Student: What is the target?

Tutor: An mRNA interferase from Gammaproteobacteria, an RNA-cutting protein, here paired with a nanobody.

Student: The target sequence is MNRGDVYWVDLNPTQGSEINKQRPCVIVGATPINRARNTVVVVPLSTAARSRPPIVISVQCLGKQVAAICDQIRTVDKSRFMKSAGKLSTEDMDILDDSLRQILSL

The starting nanobody is EVQLVESGGGLVQAGGSLGLSCSASGLIFSENAIGWYRQAPGKQREFVARITFDGYTRYADTVKGRFTISRDNAKNTVYLQMNSLKPEDTAVYYCSSLTDDGGNYWGQGTLVTVSS

Folding the sequences together gives this model.
Amino acid sequence: MNRGDVYWVDLNPTQGSEINKQRPCVIVGATPINRARNTVVVVPLSTAARSRPPIVISVQCLGKQVAAICDQIRTVDKSRFMKSAGKLSTEDMDILDDSLRQILSL
Amino acid sequence: EVQLVESGGGLVQAGGSLGLSCSASGLIFSENAIGWYRQAPGKQREFVARITFDGYTRYADTVKGRFTISRDNAKNTVYLQMNSLKPEDTAVYYCSSLTDDGGNYWGQGTLVTVSS
């Protein structure tokens, strides 16, 4: 699991009648940390959100434009990673990195 | 296309054991988590167990400690070993995998009946 890889992730803690709602997420955590821990730092992607830089940025994934919701950065347990969904381009990761620096005051 | 085929269902007495299999074809098995769900008559389909492509497992609280999920990537097969079965485990059991757009592929299901 490397920075820029995209996975379908089960973000719903609820067990019950609804089938788990999976969301695509891009890995933003450093690869050595991802290997050493049971959790991975991700940014969720959305097909429904509109771009609002620097908080919500447009990236190319799943064969289409999607929105990276950078202020929803979070940790996810590895047991929640359901399916590989590709990876972001280096260009899109550069934009994402800039957005994360801005929203985190780095 | 993608096919998920469950087998191993049947009638078993309470306290007994039963092993289910899910054979997958038409997908890249090593890139997919496979899950088991069940549906009792008149109830909604519920999560039972899941195994990720790299072997992490998750169980519903109602089956934890009694059920074990495993996978054999060489055979494109996921197994569900069910021990200490209870009448409330009676259901049609389905295996599932994700589609490329985040939906679900479903098998036809296998019936498990646990008599008291």
């Amino acid at each position: 699991m490397n920075r820029g890889d995209v996975y379908w992730v089960d973000l719903n803690p609820t067990q019950g009648s609804e089938i788990n709602k999976q969301r695509p997420c891009v890995i933003v955590g450093a690869t050595p940390i991802n290997r050493a821990r049971n959790t991975v730092v991700v940014v969720p992607l959305s097909t429904a959100a509109r771009s609002r830089p620097p908080i919500v940025i447009s990236v190319q994934c799943l064969g289409k434009q999607v929105a990276a919701i950078c202020d929803q950065i979070r940790t996810v347990d590895k047991s929640r990673f359901m399916k590989s969904a590709g990876k972001l381009s280096t260009e899109d990761m550069d934009i994402l990195d800039d957005s994360l620096r801005q929203i985190l005051s780095l | 296309e993608v096919q998920l085929v469950e087998s191993g269902g049947g009638l078993v007495q309470a306290g007994g054991s039963l092993g289910l299999s899910c054979s997958a074809s038409g997908l890249i098995f090593s890139e997919n988590a496979i899950g088991w769900y069940r549906q009792a008559p008149g109830k909604q389909r519920e999560f039972v167990a899941r195994i990720t492509f790299d072997g992490y497992t998750r169980y519903a609280d109602t089956v934890k400690g009694r059920f074990t999920i495993s996978r054999d990537n060489a055979k494109n097969t996921v197994y569900l070993q069910m021990n200490s079965l209870k009448p409330e485990d009676t259901a049609v059991y389905y295996c599932s995998s994700l589609t490329d757009d985040g939906g679900n592929y479903w098998g036809q299901g296998t019936l498990v009946t646990v008599s008291s």

Where does it sit?

Tutor: Across the target's strand residues Trp8, Met82 and Lys83, the loop from Asp10 to Gln22, and helical Lys78 to Arg80. Numbering is sequential along each chain, without an antibody scheme. Every structure and effect here is computed, not measured.

Student: Does I34V make a better binder than the starting design, our first incumbent?

Tutor: No, they are predicted to be on par. Neither side chain at this CDR1 position makes steady contact with the target, so Ile34 stays.

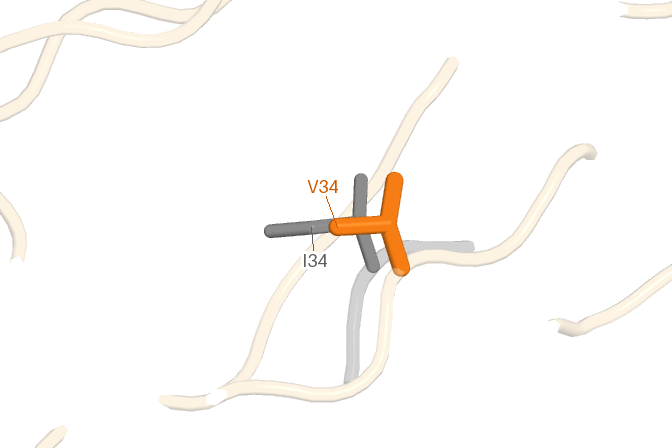
I34V has no target residue close enough to draw; close-ups show old side chains gray, new ones orange and target residues blue. Only one of the repeated predictions is pictured each time, with dashes for its possible hydrogen bonds; the text counts only contacts that most of the models share.

Student: Does G102V bind more tightly?

Tutor: No, far less tightly in the prediction. Gly102 in CDR3 grazes the target's Trp8 and Gln22, while valine yields no reliable pose. The loop may need glycine's small size or flexibility.

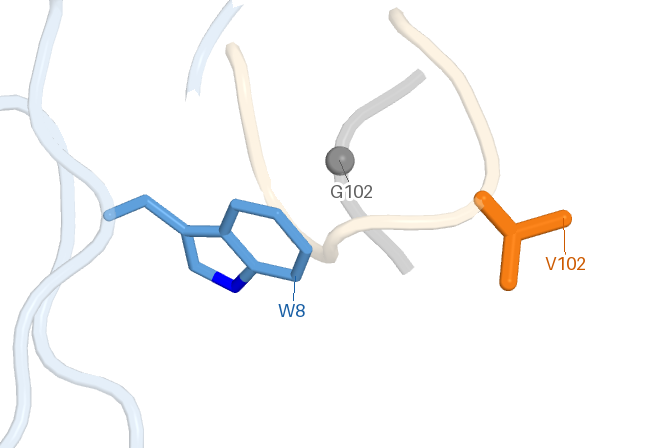
G102V, laid onto the earlier pose, with target Trp8.

Student: Does I28D tighten or loosen the modelled complex?

Tutor: Neither. This CDR1 residue has no consistent target contact before or after, so the new charge finds no partner.

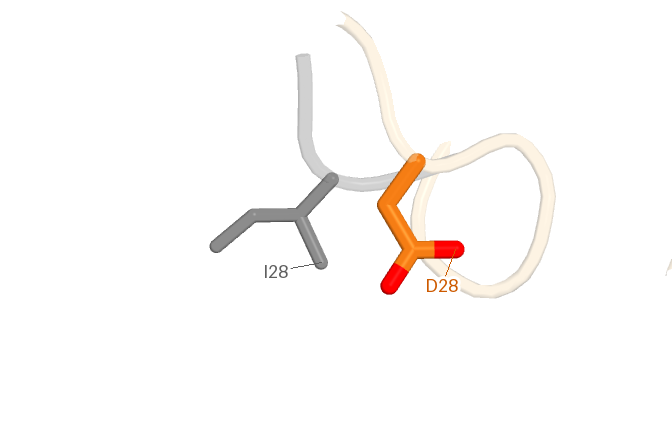
I28D, with no target residue close enough to draw.

Student: How would you rate Y56R?

Tutor: Harmful, by prediction. Tyr56 in CDR2 rests against the target's Lys78 and Ser79. Arginine does too, but brings positive charge near Lys78, so repulsion is a plausible cause.

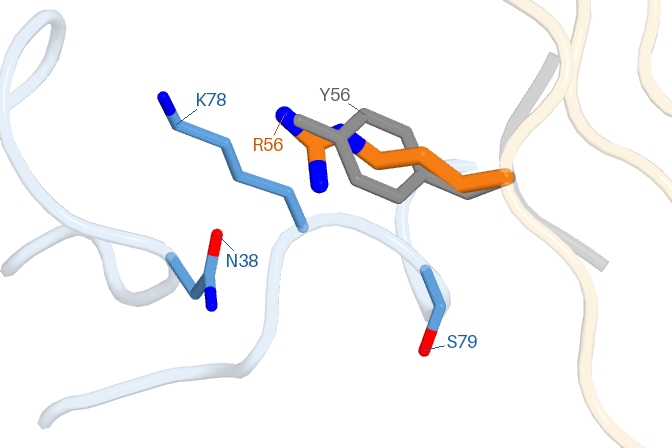
Y56R with target Asn38, Lys78 and Ser79.

Student: Is the R50Y version a better binder?

Tutor: No, it is predicted to be far poorer. Arg50 in CDR2 forms a salt bridge with the target's Asp10 and lies against Met82. Tyrosine gives no dependable pose; perhaps its rigid ring fits badly.

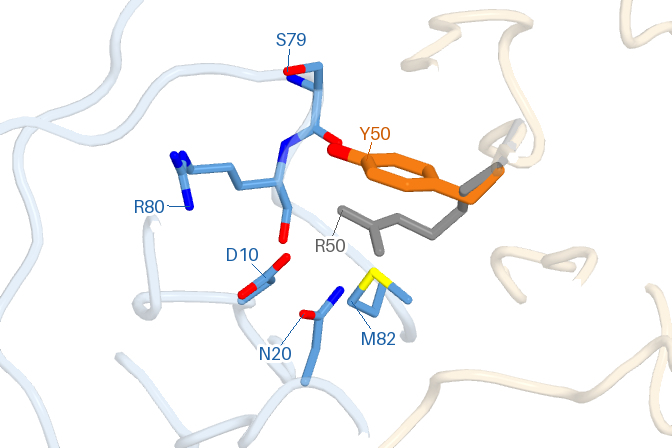
R50Y, laid onto the earlier pose, with target Asp10, Ser79 and Met82.

Student: Does A33V bind more tightly?

Tutor: No, the model has it binding far less tightly. Ala33 in CDR1 nestles against the target's Met82, and their backbones hydrogen-bond. With valine the pose becomes uncertain, suggesting that this close approach leaves little room for branching.

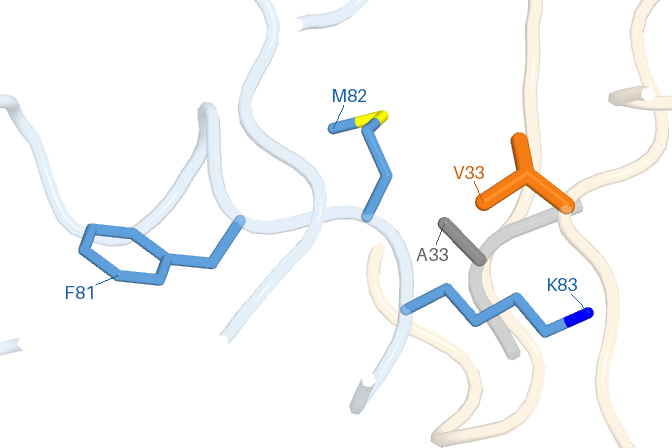
A33V with target Phe81, Met82 and Lys83.

Student: Does N104Y tighten or loosen the complex?

Tutor: It tightens the modelled complex and becomes the incumbent. Asn104 in CDR3 only brushes the target's Ile19. Tyrosine packs against Ile19, Asn20 and Gln22 and hydrogen-bonds to Gln22, as the binder's Gly102 backbone now does too. A large ring with a polar tip seems suited to this partly greasy, partly polar loop.

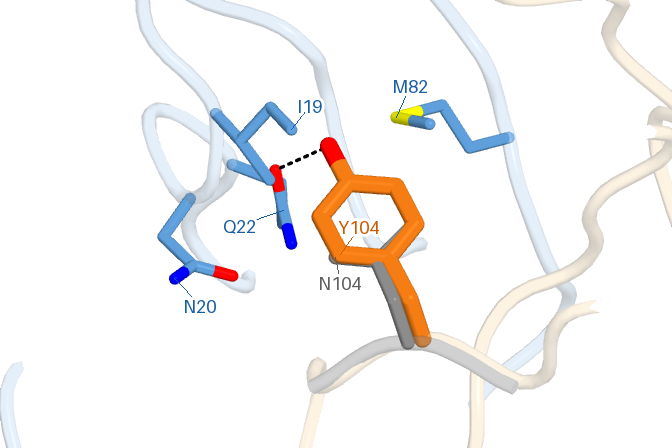
N104Y with target Ile19, Asn20 and Gln22.

Student: How does R50N rate?

Tutor: Beneficial, in the prediction, and it joins Tyr104 in the incumbent. Asparagine gives up arginine's contacts with the target's Asp10 and Met82 but hydrogen-bonds to the Ser79 backbone. The binder's Arg58 still pairs with Asp10, which may make the lost salt bridge affordable.

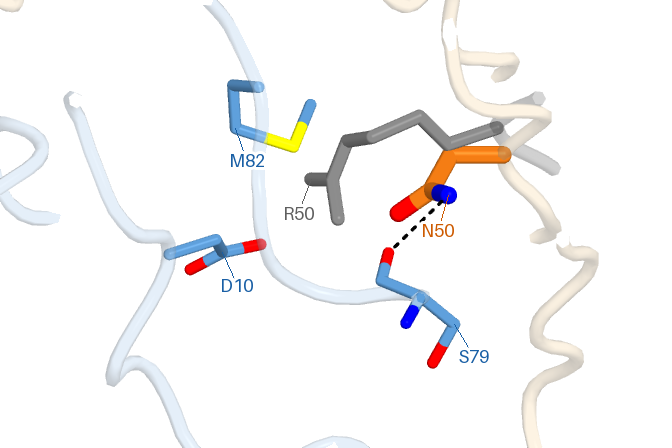
R50N with target Asp10, Ser79 and Met82.

Student: Does D100E make a better binder?

Tutor: No, they are computed to be on par, so Asp100 stays in CDR3. Glutamate loses the salt bridge to the target's Lys83 and only skims Trp8, suggesting that this bridge contributes little.

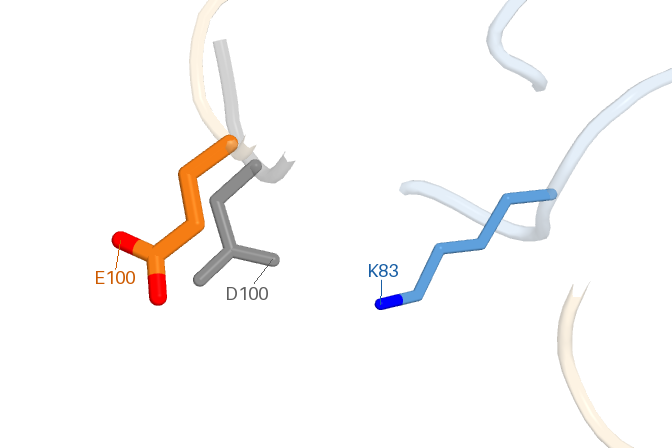
D100E with target Lys83.

Student: Does Y104P bind more tightly?

Tutor: No, less tightly, the model says. The incumbent's tyrosine hydrogen-bonds to the target's Asn12, Gln22 and Asn20 backbone, besides covering Ile19. Proline, with neither the reach nor a hydroxyl, keeps only a faint touch on Ile19.

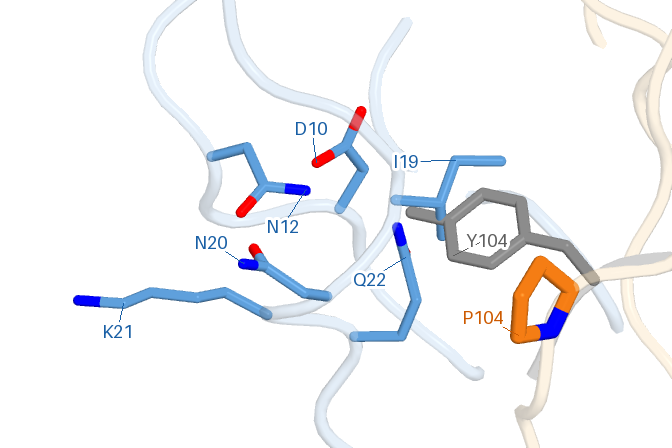
Y104P with target Asn12, Ile19, Asn20 and Gln22.

Student: Does R58V tighten or loosen the complex?

Tutor: It greatly loosens the predicted complex. Arg58 in CDR2 pairs with the target's Asp10 and lies along Ser79 and Arg80. Valine keeps only Ser79. Losing the remaining salt bridge to Asp10 probably outweighs any relief from repulsion by Arg80.

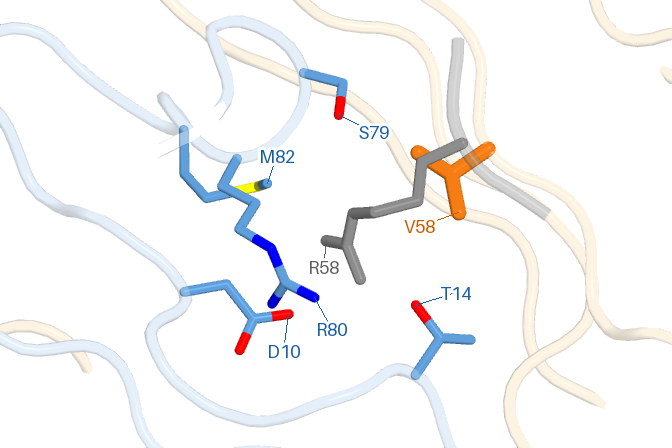
R58V with target Asp10, Ser79 and Arg80.

Student: How would you rate G102Y?

Tutor: Harmful, the prediction suggests. Tyrosine adds packing on the target's Trp8 and Pro24 and retains a backbone hydrogen bond to Gln22. However, the binder's Asp101 loses a salt bridge to the target's Lys21, so the extra bulk may displace the loop.

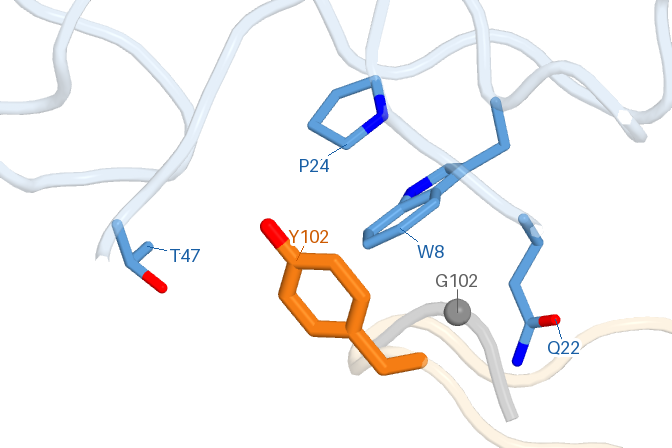
G102Y with target Trp8, Gln22 and Pro24.

Student: Is T52I a better binder?

Tutor: No, a far poorer one by prediction. Both side chains at this CDR2 position touch the target's Ser79, but the binder's Phe53 loses contact with Met82, and its Arg58 with Ser79. Isoleucine may be too large or too nonpolar, though the contacts don't settle why.

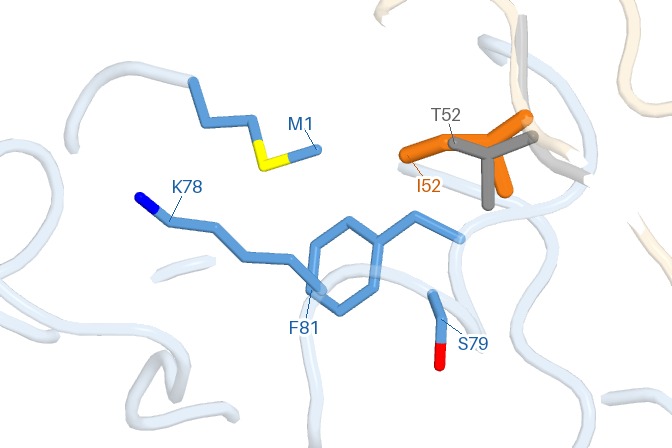
T52I with target Lys78, Ser79 and Phe81.

Student: Does N32Y bind more tightly?

Tutor: No, it is expected to bind less tightly. Tyrosine in CDR1 leans on the target's Lys83 as asparagine does, while the binder's Leu98 loses that contact and its Asp101 loses the bridge to Lys21. The ring may disturb CDR3.

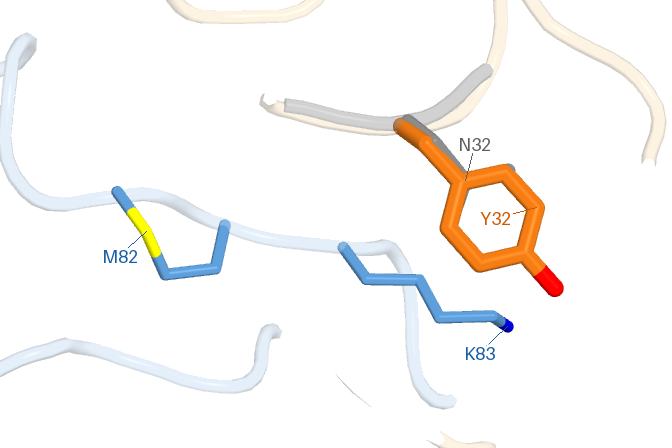
N32Y with target Met82 and Lys83.

Student: Does N50I tighten or loosen the complex?

Tutor: It loosens it greatly in the model. Isoleucine touches the target's Met82, but its side chain cannot hydrogen-bond to the Ser79 backbone. Across the four residues tried, this spot appears to prefer a polar side chain without a bulky ring.

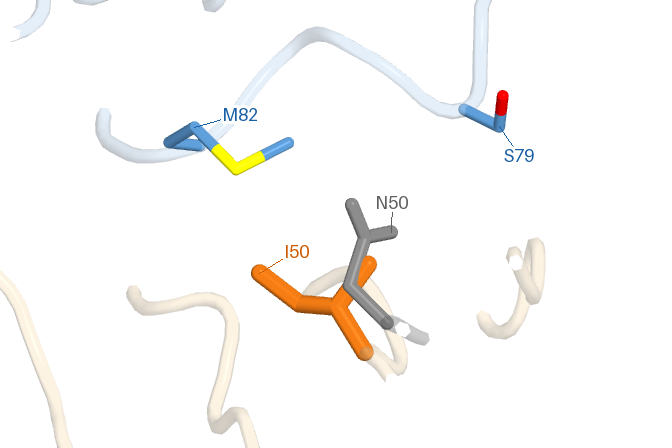
N50I with target Ser79 and Met82.

Student: How does G102T rate?

Tutor: Harmful, as predicted here. Threonine meets the target's Trp8 but loses glycine's backbone hydrogen bond to Gln22, and the binder's Asp101 again parts from Lys21. All three replacements point to a loop that works best without a side chain here.

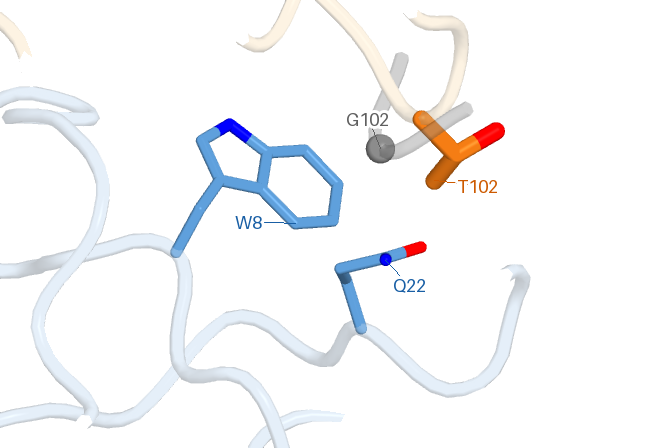
G102T with target Trp8 and Gln22.

Student: Does L98V make a better binder?

Tutor: Yes, it is predicted to be better and becomes the incumbent. Leu98 in CDR3 contacts the target's Trp8, Gln22 and Lys83; valine trades Trp8 for Met82. The binder's Asp100 gains a backbone hydrogen bond to Trp8, and its Asn32 a hydrogen bond to Lys83. The shorter side chain may let the loop settle closer.

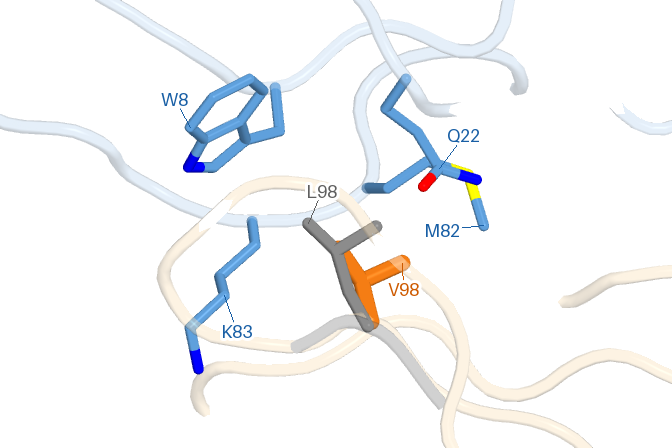
L98V with target Trp8, Gln22, Met82 and Lys83.

Student: Does R58L bind more tightly?

Tutor: No, far less tightly in the computation. Leucine loses the salt bridge to the target's Asp10 and only grazes Thr14, Ser79 and Arg80. As with valine, the binder's Asn50 also loses its bond to Ser79, so arginine seems to support its neighbour too.

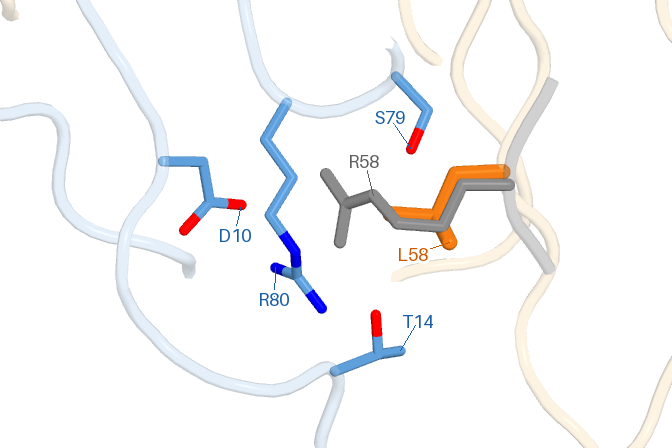
R58L with target Asp10, Thr14, Ser79 and Arg80.

Student: Does G103D tighten or loosen the complex?

Tutor: Neither; the modelled binding is about the same, so Gly103 stays in CDR3. Both residues merely brush the target's Lys21 and Gln22, and aspartate forms no salt bridge despite the nearby lysine.

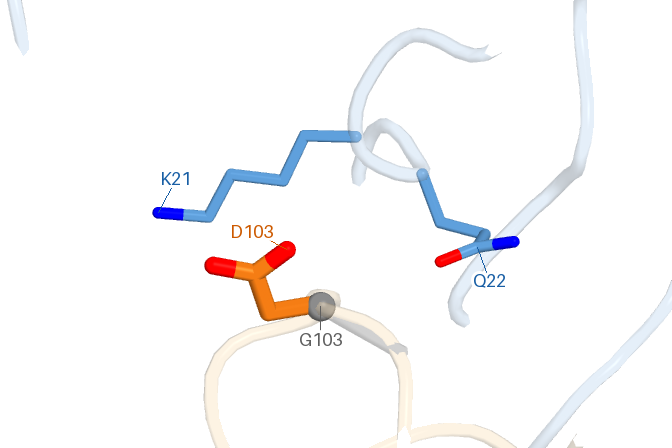
G103D with target Lys21 and Gln22.

Student: Which design is best overall?

Tutor: The one carrying N104Y, R50N and L98V. It is predicted to bind far better than the start, with a confidently modelled interface.

Its sequence is EVQLVESGGGLVQAGGSLGLSCSASGLIFSENAIGWYRQAPGKQREFVANITFDGYTRYADTVKGRFTISRDNAKNTVYLQMNSLKPEDTAVYYCSSVTDDGGYYWGQGTLVTVSS

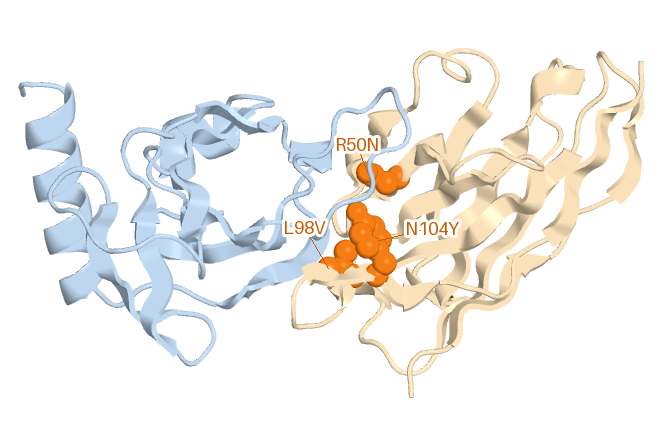
The final complex, with the target pale blue, the binder pale orange and side chains that differ from the start as orange spheres.

Student: So what does this target want from a binder?

Tutor: The predictions favor tyrosine at binder position 104, covering the target's Ile19 and hydrogen-bonding to the surrounding loop. They favor arginine at 58 to pair with Asp10, asparagine at 50 to reach the Ser79 backbone, and compact valine at 98 against Gln22, Met82 and Lys83. The binder's Ala33 and Gly102 are best kept small, apparently so their backbones can meet the target's Met82 and Gln22. Its framework residues Tyr37, Arg45 and Trp106 also contact the target's Ile19, though no step tests them.

In the binder, the predictions disfavor extra bulk at 32, 33, 52 and 102, tyrosine or isoleucine at 50, aliphatic replacements at 58, proline at 104, and positive charge at 56 beside the target's Lys78. Positions 28, 34, 100 and 103 tolerate the mutations tried, without a predicted gain.